A binder for this site on a GCN5-related N-acetyltransferase from Streptomycetaceae faces a mixed chemical problem: it must cover greasy side chains, satisfy exposed backbone groups and accommodate acidic and basic residues lying close together. All structures here are computed, and every change in binding is a prediction from the modelled interface, not a measurement.

Target sequence: MRLPGAFTAIPTVTGDGVRLRAPRQEDLPGLVRAFSDERVRRFMPVPCEYTAAHAQNFIDTAPAMWRAHRAVFVLADAASDTFIGEAELLSLNELYRSAEAAFLLDAPARRLRTAVAGVRLLCRFGFEELGLTRIEAFTDLDNRAVHYVGAHAGFRKEGIARGKIPGPGGQRRDCLVAALLPGDLAPQR

Starting binder, 63 residues: MYFYSSFSFIEMYNIIREAAKDKKEATLYMLFGDGEYIFKYKKGKFTVYYKKGDKITKVYERR

In silico complex, binder last:
Amino acid sequence: MRLPGAFTAIPTVTGDGVRLRAPRQEDLPGLVRAFSDERVRRFMPVPCEYTAAHAQNFIDTAPAMWRAHRAVFVLADAASDTFIGEAELLSLNELYRSAEAAFLLDAPARRLRTAVAGVRLLCRFGFEELGLTRIEAFTDLDNRAVHYVGAHAGFRKEGIARGKIPGPGGQRRDCLVAALLPGDLAPQR
Amino acid sequence: MYFYSSFSFIEMYNIIREAAKDKKEATLYMLFGDGEYIFKYKKGKFTVYYKKGDKITKVYERR
């Protein structure tokens, strides 16, 4: 297994019309829009405002996240290199060769095919470049668009994590648990 | 689209220590609940504040 901290720079990976790359200054407006979107905020445990200062901090800190073994990327359009969203592999376990995947897409880029391509590209990087054998994902039970994207990317549902995350007003929220194995990332038919 | 992304004080400590290597200090933010956590690392001291509106409270300190 190769840890994110072994990379001297944040890698660039391209496939299926999308690209994973380092965050850069030009991504700042997209980051603010994506994190400020009402649909995203509804499912996040963070009702407070996401600002340009928060986005700037993320851009500046991304290399340190990699050194701490959290692989963060901007997802971009492969042709224009414009911001689509943010993608991560986190909670890496080097002995079990497992990780969690997380995504956040900007509202204009929430087309199903683009989302599926981004999810598959991140997971392919995890399997091929990091040597992962299992990637997990957690999403709110009510986030049906994400359920669809996960299924089309090859994730298989494994169950419900009861009370996994805090929600608005102190309520606990359940998550769908899904996982992807290398064999599940086979070519689409 | 949003897949859940989690954080912990342990993860933030690991990240902020790497961020502080070049500049000897660093600050990170984590939006949570009705406010935000502000993580500071300076001269080996890791401090965590919770800010809600104008009110800032220290909630953790190490070293």
């Amino acid at each position: 297994m190769r840890l994110p901290g072994a990379f001297t720079a944040i890698p660039t990976v391209t496939g299926d019309g999308v690209r994973l790359r380092a965050p850069r200054q030009e991504d700042l407006p997209g980051l603010v829009r994506a994190f400020s979107d009402e649909r995203v905020r509804r499912f996040m445990p963070v009702p407070c405002e996401y600002t340009a200062a928060h986005a700037q901090n993320f851009i500046d800190t991304a290399p340190a996240m990699w050194r701490a073994h959290r692989a963060v990327f901007v997802l971009a359009d492969a042709a224009s290199d414009t911001f689509i969203g943010e993608a991560e592999l986190l909670s890496l376990n080097e002995l079990y060769r497992s990780a969690e995947a997380a995504f956040l897409l900007d509202a204009p880029a929430r087309r199903l095919r683009t989302a599926v391509a981004g999810v598959r590209l991140l997971c392919r990087f995890g399997f091929e470049e990091l040597g992962l054998t299992r990637i997990e994902a957690f999403t709110d039970l009510d986030n049906r668009a994400v359920h669809y994207v996960g299924a089309h990317a090859g994730f298989r549902k494994e169950g419900i994590a009861r009370g996994k995350i805090p929600g608005p007003g102190g309520q606990r929220r359940d998550c769908l648990v899904a996982a992807l194995l290398p064999g599940d990332l086979a070519p689409q038919r | 689209m949003y897949f859940y992304s989690s954080f912990s004080f342990i993860e933030m400590y690991n990240i902020i220590r790497e961020a502080a290597k070049d500049k000897k200090e660093a600050t990170l933010y984590m939006l949570f609940g009705d406010g935000e956590y502000i993580f500071k690392y300076k001269k080996g001291k890791f401090t965590v504040y919770y800010k809600k509106g104008d009110k800032i409270t220290k909630v953790y300190e190490r070293r």

Substitutions are always in the binder, and residues in three-letter form belong to the target unless marked as the binder's. The starting design is the first running best.

Could changing methionine 1 to isoleucine, tyrosine 4 to phenylalanine and serine 5 to glutamate tighten the binder's hold? In the binder's N-terminal loop, the methionine lies among Phe103, Leu105, Ala115, Val146 and Val149, the tyrosine meets Phe138 and Ile165, and the serine hydrogen-bonds to Arg70 and Glu88.

Result: No, the predicted hold stays similar, and the running best stands. Isoleucine reaches only Leu105 and Val146, while phenylalanine keeps the tyrosine's partners. Glutamate pairs with Arg70 but sits near Glu86 and Glu88, so attraction and repulsion may cancel.

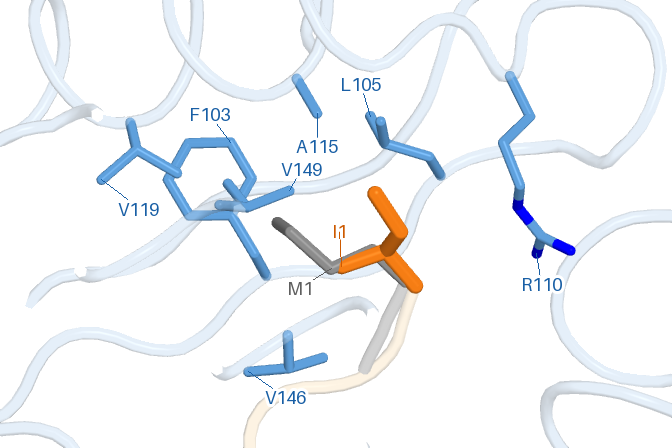
Methionine 1 to isoleucine near Phe103, Leu105 and Val146, with the old side chain gray, the new one orange and target residues blue. Each close-up shows one of several predicted models, with close polar atoms joined by dashes; the text goes by what most predictions agree on, which may be fewer bonds.

Predict how changing alanine 19 to leucine and phenylalanine 32 to tyrosine affects complex formation. The helical alanine grazes Ala64 and Arg67; the phenylalanine, on the binder's first strand, rests against Pro166.

Result: Complex formation is predicted to be disfavoured. Leucine reaches Thr61 and Ala64, but tyrosine only brushes Cys48 and Pro166, and the binder's first strand loses contact with His54 and Asn57. The added bulk may push it away.

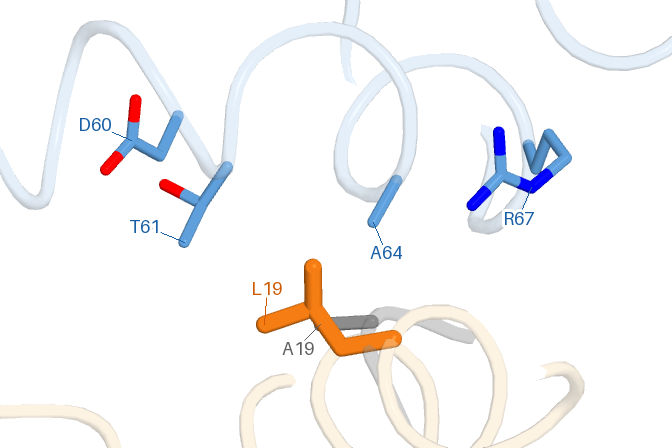
Alanine 19 to leucine beside Thr61, Ala64 and Arg67.

Assess whether changing glutamate 18 to proline, leucine 31 to tyrosine and glutamate 36 to tyrosine damages binding. Glutamate 18 forms a salt bridge with Arg67, the leucine sits among Val46, Cys48, Tyr50 and His54, and glutamate 36 hydrogen-bonds to His54.

Result: It does; predicted binding suffers badly, and the model cannot place the binder reliably. Proline removes a charge pair and may distort the helix, though the tyrosines could also contribute.

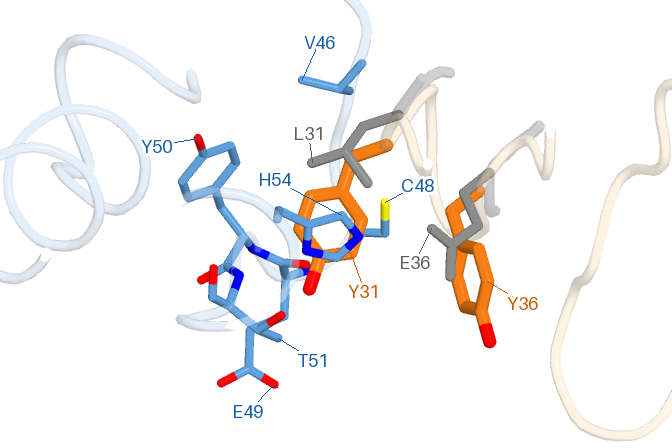
Leucine 31 and glutamate 36 to tyrosine, overlaid on the earlier pose near Cys48, Tyr50 and His54.

Is the mutant with tyrosine 2 to phenylalanine, isoleucine 15 to proline and tyrosine 29 to isoleucine better, worse or the same as the running best? The original residues touch Val40 and Met44, Met65 and Ala68, and His54 and Asn57, respectively.

Result: Much worse in the prediction, with no dependable binding geometry. Proline lacks the amide hydrogen a helix needs, making it a suspect, but losing the ring at position 29 could matter too.

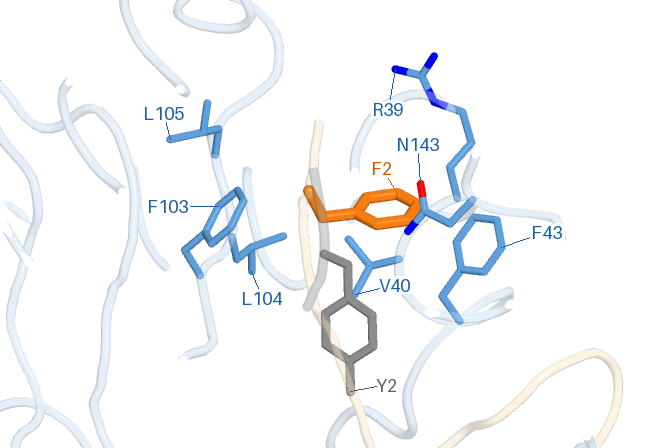
Tyrosine 2 to phenylalanine near Val40, Phe43 and Asn143.

Could changing tyrosine 2 to methionine, alanine 19 to aspartate and leucine 28 to asparagine give a tighter hold? The tyrosine contacts Val40 and Met44, the alanine sits just off Ala64, and the leucine covers Thr61.

Result: No, a looser hold is predicted, and the binder's placement is uncertain. Polar groups at positions 19 and 28 may be costly to bury against the target helix.

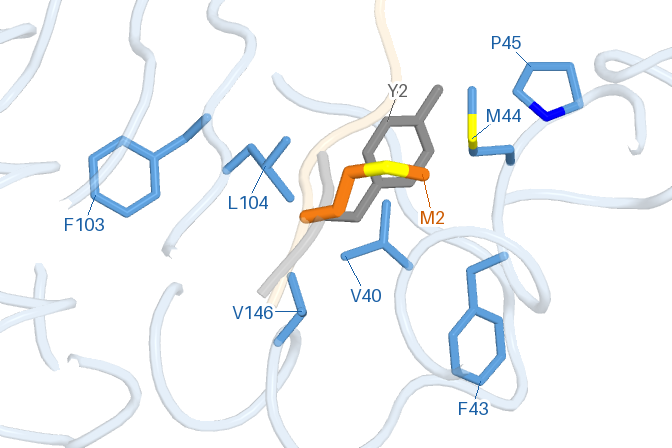
Tyrosine 2 to methionine beside Val40, Phe43 and Met44.

Predict the effect on complex formation of methionine 1 to tyrosine and phenylalanine 3 to tyrosine. The methionine lies by Leu105 and Val149, and the phenylalanine among Ala102, Phe103, Ala137 and Val146.

Result: Complex formation is predicted to be about unaffected, so neither is kept. Tyrosine 1 extends to Arg110 and Arg111, and tyrosine 3 hydrogen-bonds to the backbone of Ala101 and Ala102. There seems to be room for both, but the extra contacts bring no evident gain.

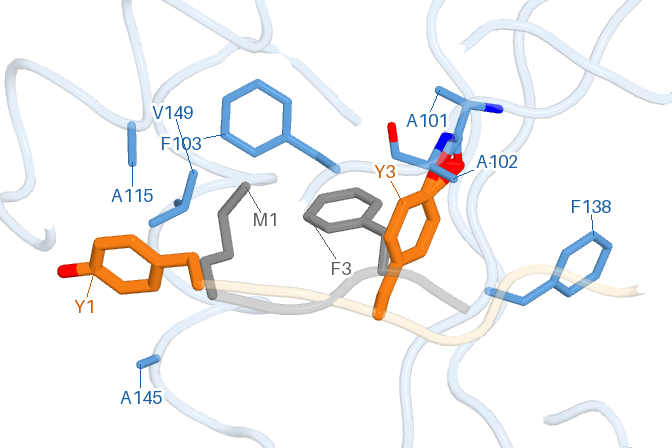
Methionine 1 and phenylalanine 3 to tyrosine among Ala101, Ala102, Phe103 and Val149.

Assess whether changing phenylalanine 3 to isoleucine, phenylalanine 7 to arginine and threonine 27 to isoleucine harms binding. Phenylalanine 3 nestles against Ala102 and Phe103, phenylalanine 7 skims Arg70, and the threonine's backbone bonds to Asn57.

Result: It doesn't; predicted binding improves, and this mutant becomes the running best. Isoleucine 3 stays against Phe103 and trades Ala137 for Thr139, while isoleucine 27 keeps the backbone bond. Arginine lies against Arg70 despite their like charges, so the contacts do not readily explain the gain.

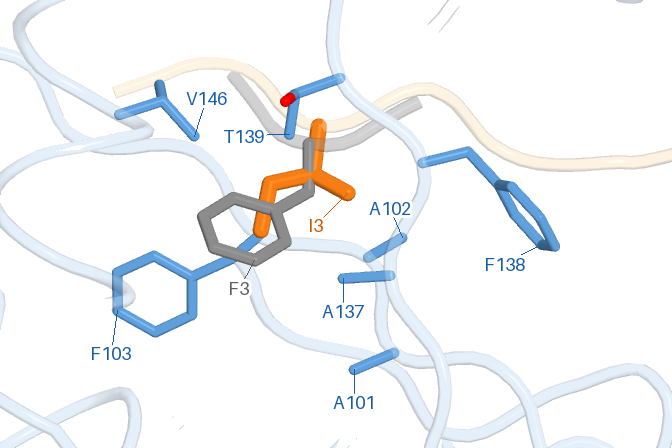
Phenylalanine 3 to isoleucine near Ala102, Phe103, Thr139 and Val146.

Is the mutant with isoleucine 3 to phenylalanine, methionine 30 to threonine and aspartate 34 to glutamate better, worse or the same? The isoleucine touches Ala102, Phe103, Thr139 and Val146, the methionine has no lasting target partner, and the aspartate, in a loop, meets Pro47.

Result: Worse, by prediction. Phenylalanine retains only Ala102 and Phe103, and glutamate hardly reaches Pro47. Threonine finds no partner either, so any effect it has may act through the binder's fold.

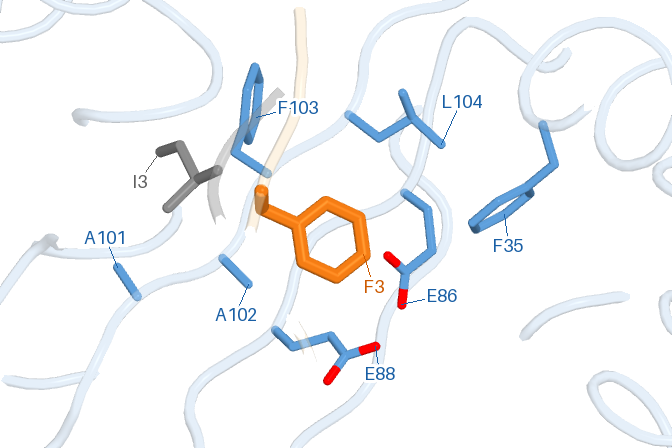
Isoleucine 3 to phenylalanine beside Ala102 and Phe103.

Could changing tyrosine 29 to leucine and methionine 30 to threonine strengthen the hold? The tyrosine lies against His54 and Asn57, while its neighbour stays clear of the target.

Result: No, the predicted hold is far looser, with no trustworthy placement. Both mutants lacking the ring at position 29 fare badly, suggesting that a flat face suits His54, though threonine 30 is also a repeat suspect.

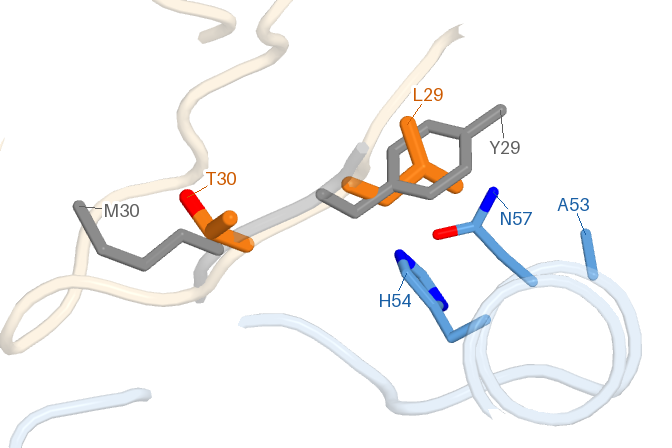
Tyrosine 29 to leucine and methionine 30 to threonine, overlaid on the earlier pose near His54 and Asn57.

Predict what tyrosine 2 to tryptophan and serine 5 to arginine do to complex formation. In the running best, the tyrosine contacts Val40 and Phe43, and the serine touches Leu90.

Result: Complex formation is predicted to change little, and the running best stands. Arginine forms salt bridges with Glu86 and Glu88, but tryptophan leaves the tyrosine's partners and only grazes Phe103 and nearby residues. A gain may be offsetting a loss.

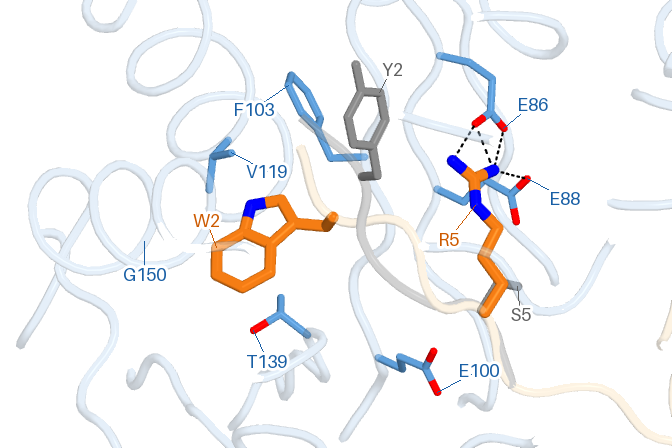
Tyrosine 2 to tryptophan and serine 5 to arginine near Glu86, Glu88 and Phe103.

Assess whether changing isoleucine 3 to glutamate and glutamate 36 to lysine damages binding. The isoleucine occupies the patch around Phe103 and Val146; the glutamate, on the binder's second strand, touches Cys48 and hydrogen-bonds to His54.

Result: It does; predicted binding falls steeply. Glutamate 3 makes no stable contact, lysine scarcely meets His54, and the binder's N-terminal loop loses backbone bonds to Leu105, Asn143 and Glu100. Burying a charge in that greasy patch is probably too costly.

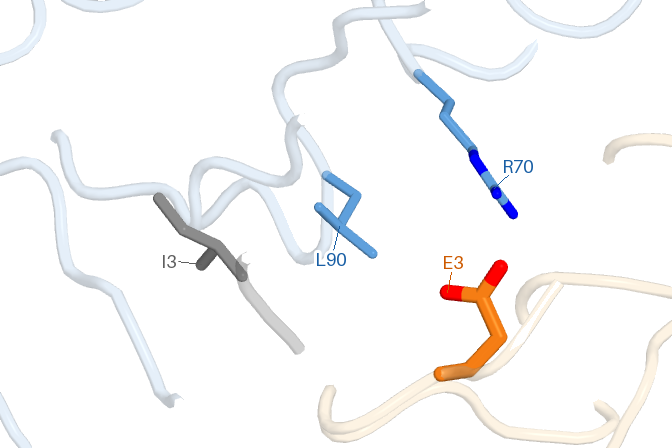
Isoleucine 3 to glutamate, with the old binder overlaid on the new pose, near Arg70 and Leu90.

Is the mutant with isoleucine 3 to phenylalanine, serine 5 to lysine and aspartate 34 to glutamate better, worse or the same? The outgoing residues contact the Phe103 patch, Leu90 and Pro47, respectively.

Result: Better in the prediction, and all three are carried forward. Phenylalanine reaches Val119 and Ala137, and glutamate spans Pro47 and Pro168. Lysine, though near Arg70, lies along Leu90 and Ala102 and pairs with Glu88. The other two substitutions earlier lost ground alongside threonine 30, so lysine may help, threonine may hurt, or both.

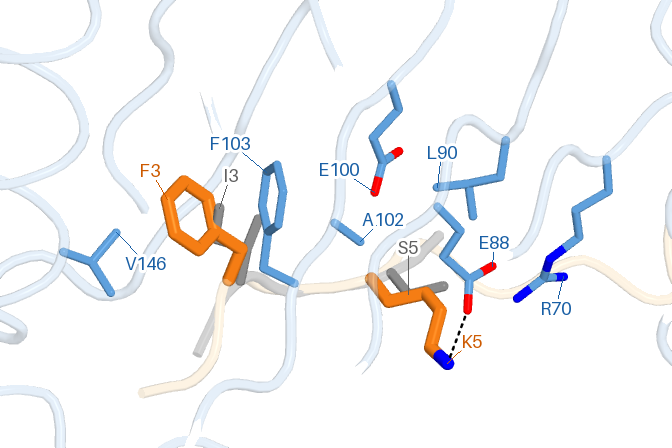
Isoleucine 3 to phenylalanine and serine 5 to lysine among Glu88, Leu90, Ala102 and Phe103.

Could changing leucine 31 to phenylalanine and phenylalanine 32 to tyrosine give a tighter hold? The leucine touches Val46, Cys48 and Tyr50, and the phenylalanine rests on Pro166.

Result: Yes, a tighter hold is predicted, making this the running best. Phenylalanine 31 fits among Met44, Cys48, Tyr50 and His54, while tyrosine keeps Pro166 and hydrogen-bonds to Arg172. Either could supply the gain, and the earlier setback with this tyrosine may have come from leucine 19.

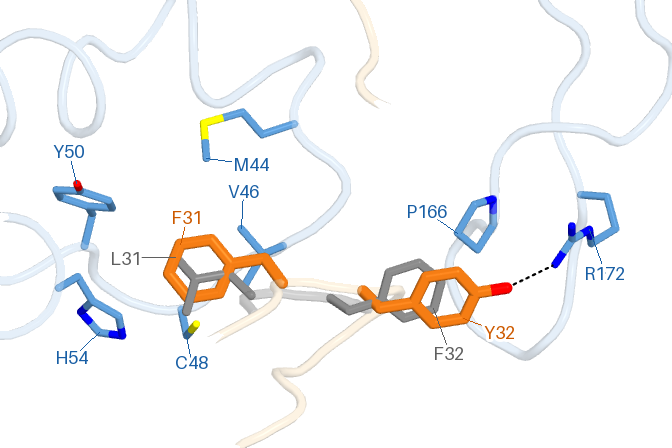
Leucine 31 to phenylalanine and phenylalanine 32 to tyrosine near Met44, Tyr50, Pro166 and Arg172.

Predict how phenylalanine 3 to tyrosine and alanine 19 to valine affect complex formation. The phenylalanine sits among Ala102, Phe103, Ala137 and Val146; the alanine lightly touches Thr61, Ala64 and Arg67.

Result: Complex formation is predicted to be strongly disfavoured. Tyrosine keeps the ring's partners and adds Thr139, while valine presses on Thr61 and Ala64. Tyrosine 3 was tolerated earlier, whereas every mutant enlarging position 19 loses ground, so crowding there is the likelier cause.

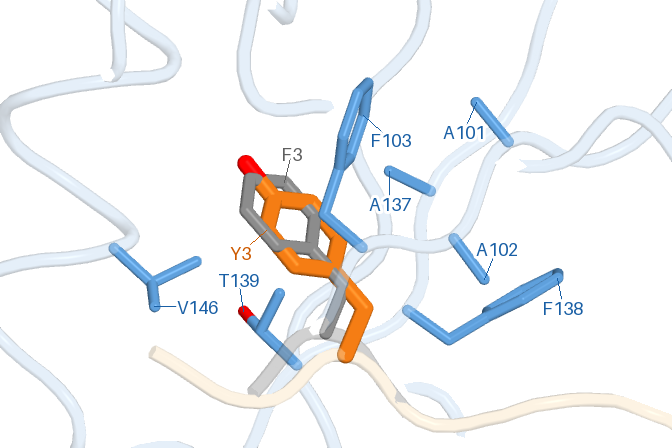
Phenylalanine 3 to tyrosine near Phe103, Ala137 and Thr139.

Assess whether changing tyrosine 4 to alanine and glutamate 11 to glycine impairs binding. The tyrosine contacts Phe138, Lys164 and Ile165; the helical glutamate pairs with Arg70 and bonds to the Ser91 backbone.

Result: It does; predicted binding suffers severely. Alanine holds only Phe138, and glycine loses both partners and may loosen the helix. Either loss could be responsible.

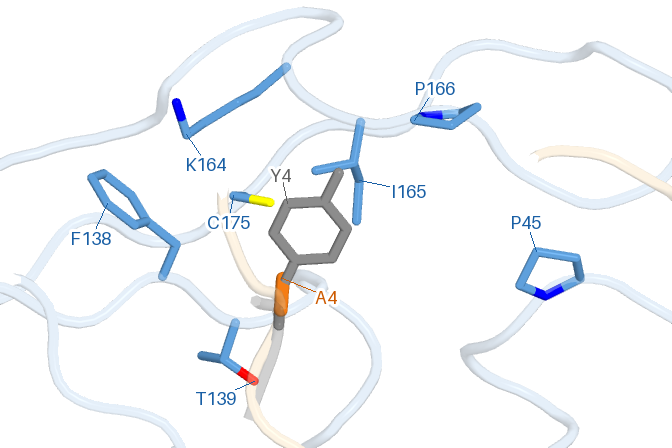
Tyrosine 4 to alanine beside Phe138, Lys164 and Ile165.

Is the mutant with glutamate 18 to lysine, isoleucine 27 to leucine and glutamate 36 to isoleucine better, worse or the same? The original residues bond to Arg67, Asn57 and His54, respectively.

Result: Far worse in the prediction, with no reliable arrangement of the complex. Lysine would face the like charge of Arg67, and isoleucine 36 cannot replace the side-chain bond to His54; both are plausible causes.

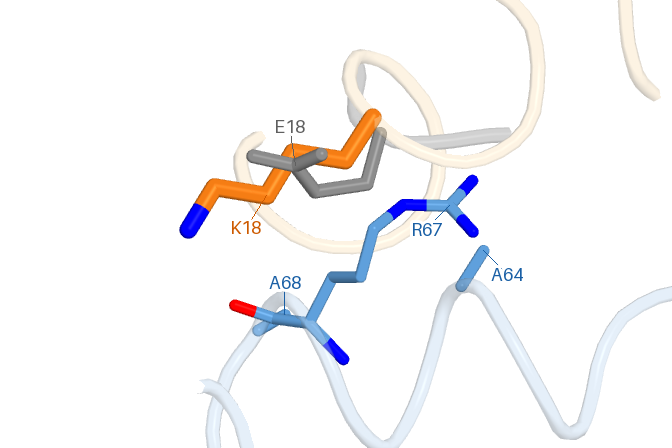
Glutamate 18 to lysine, overlaid on the earlier pose beside Ala64, Arg67 and Ala68.

The best design overall carries serine 5 to lysine, phenylalanine 7 to arginine, threonine 27 to isoleucine, leucine 31 to phenylalanine, phenylalanine 32 to tyrosine and aspartate 34 to glutamate. It is predicted to bind far better than the start, with a confidently modelled interface.

Final sequence: MYFYKSRSFIEMYNIIREAAKDKKEAILYMFYGEGEYIFKYKKGKFTVYYKKGDKITKVYERR

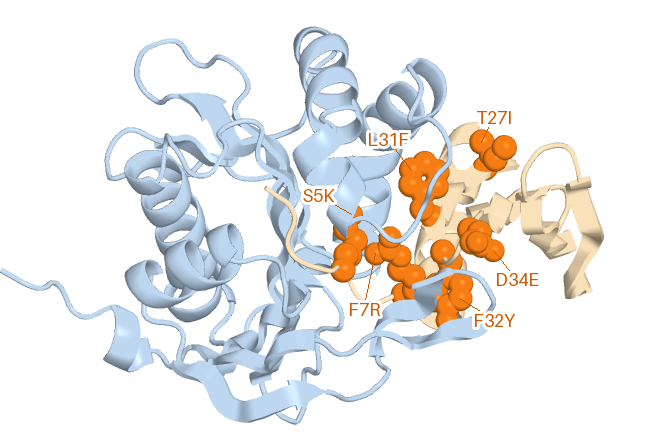
The final complex, with the target pale blue, the binder pale orange and side chains that differ from the start as orange spheres.

The predictions favour an N-terminal loop whose backbone bonds to Leu105, Phe103 and Phe138, with hydrophobic side chains at binder positions 1 and 3, aromatics at 2 and 4, and lysine at 5 facing Glu88. On the binder's helix, they favour glutamates at 11 and 18 opposite Arg70 and Arg67, isoleucine at 15 and a small alanine at 19. On its strands, they favour leucine at 28, rings at 29, 31 and 32, and glutamate at 36 for His54. They argue against helix prolines, charge at 3, bulk at 19, threonine at 30 and removal of the acids at 11, 18 and 36, although each of these is inferred from mutants with several substitutions.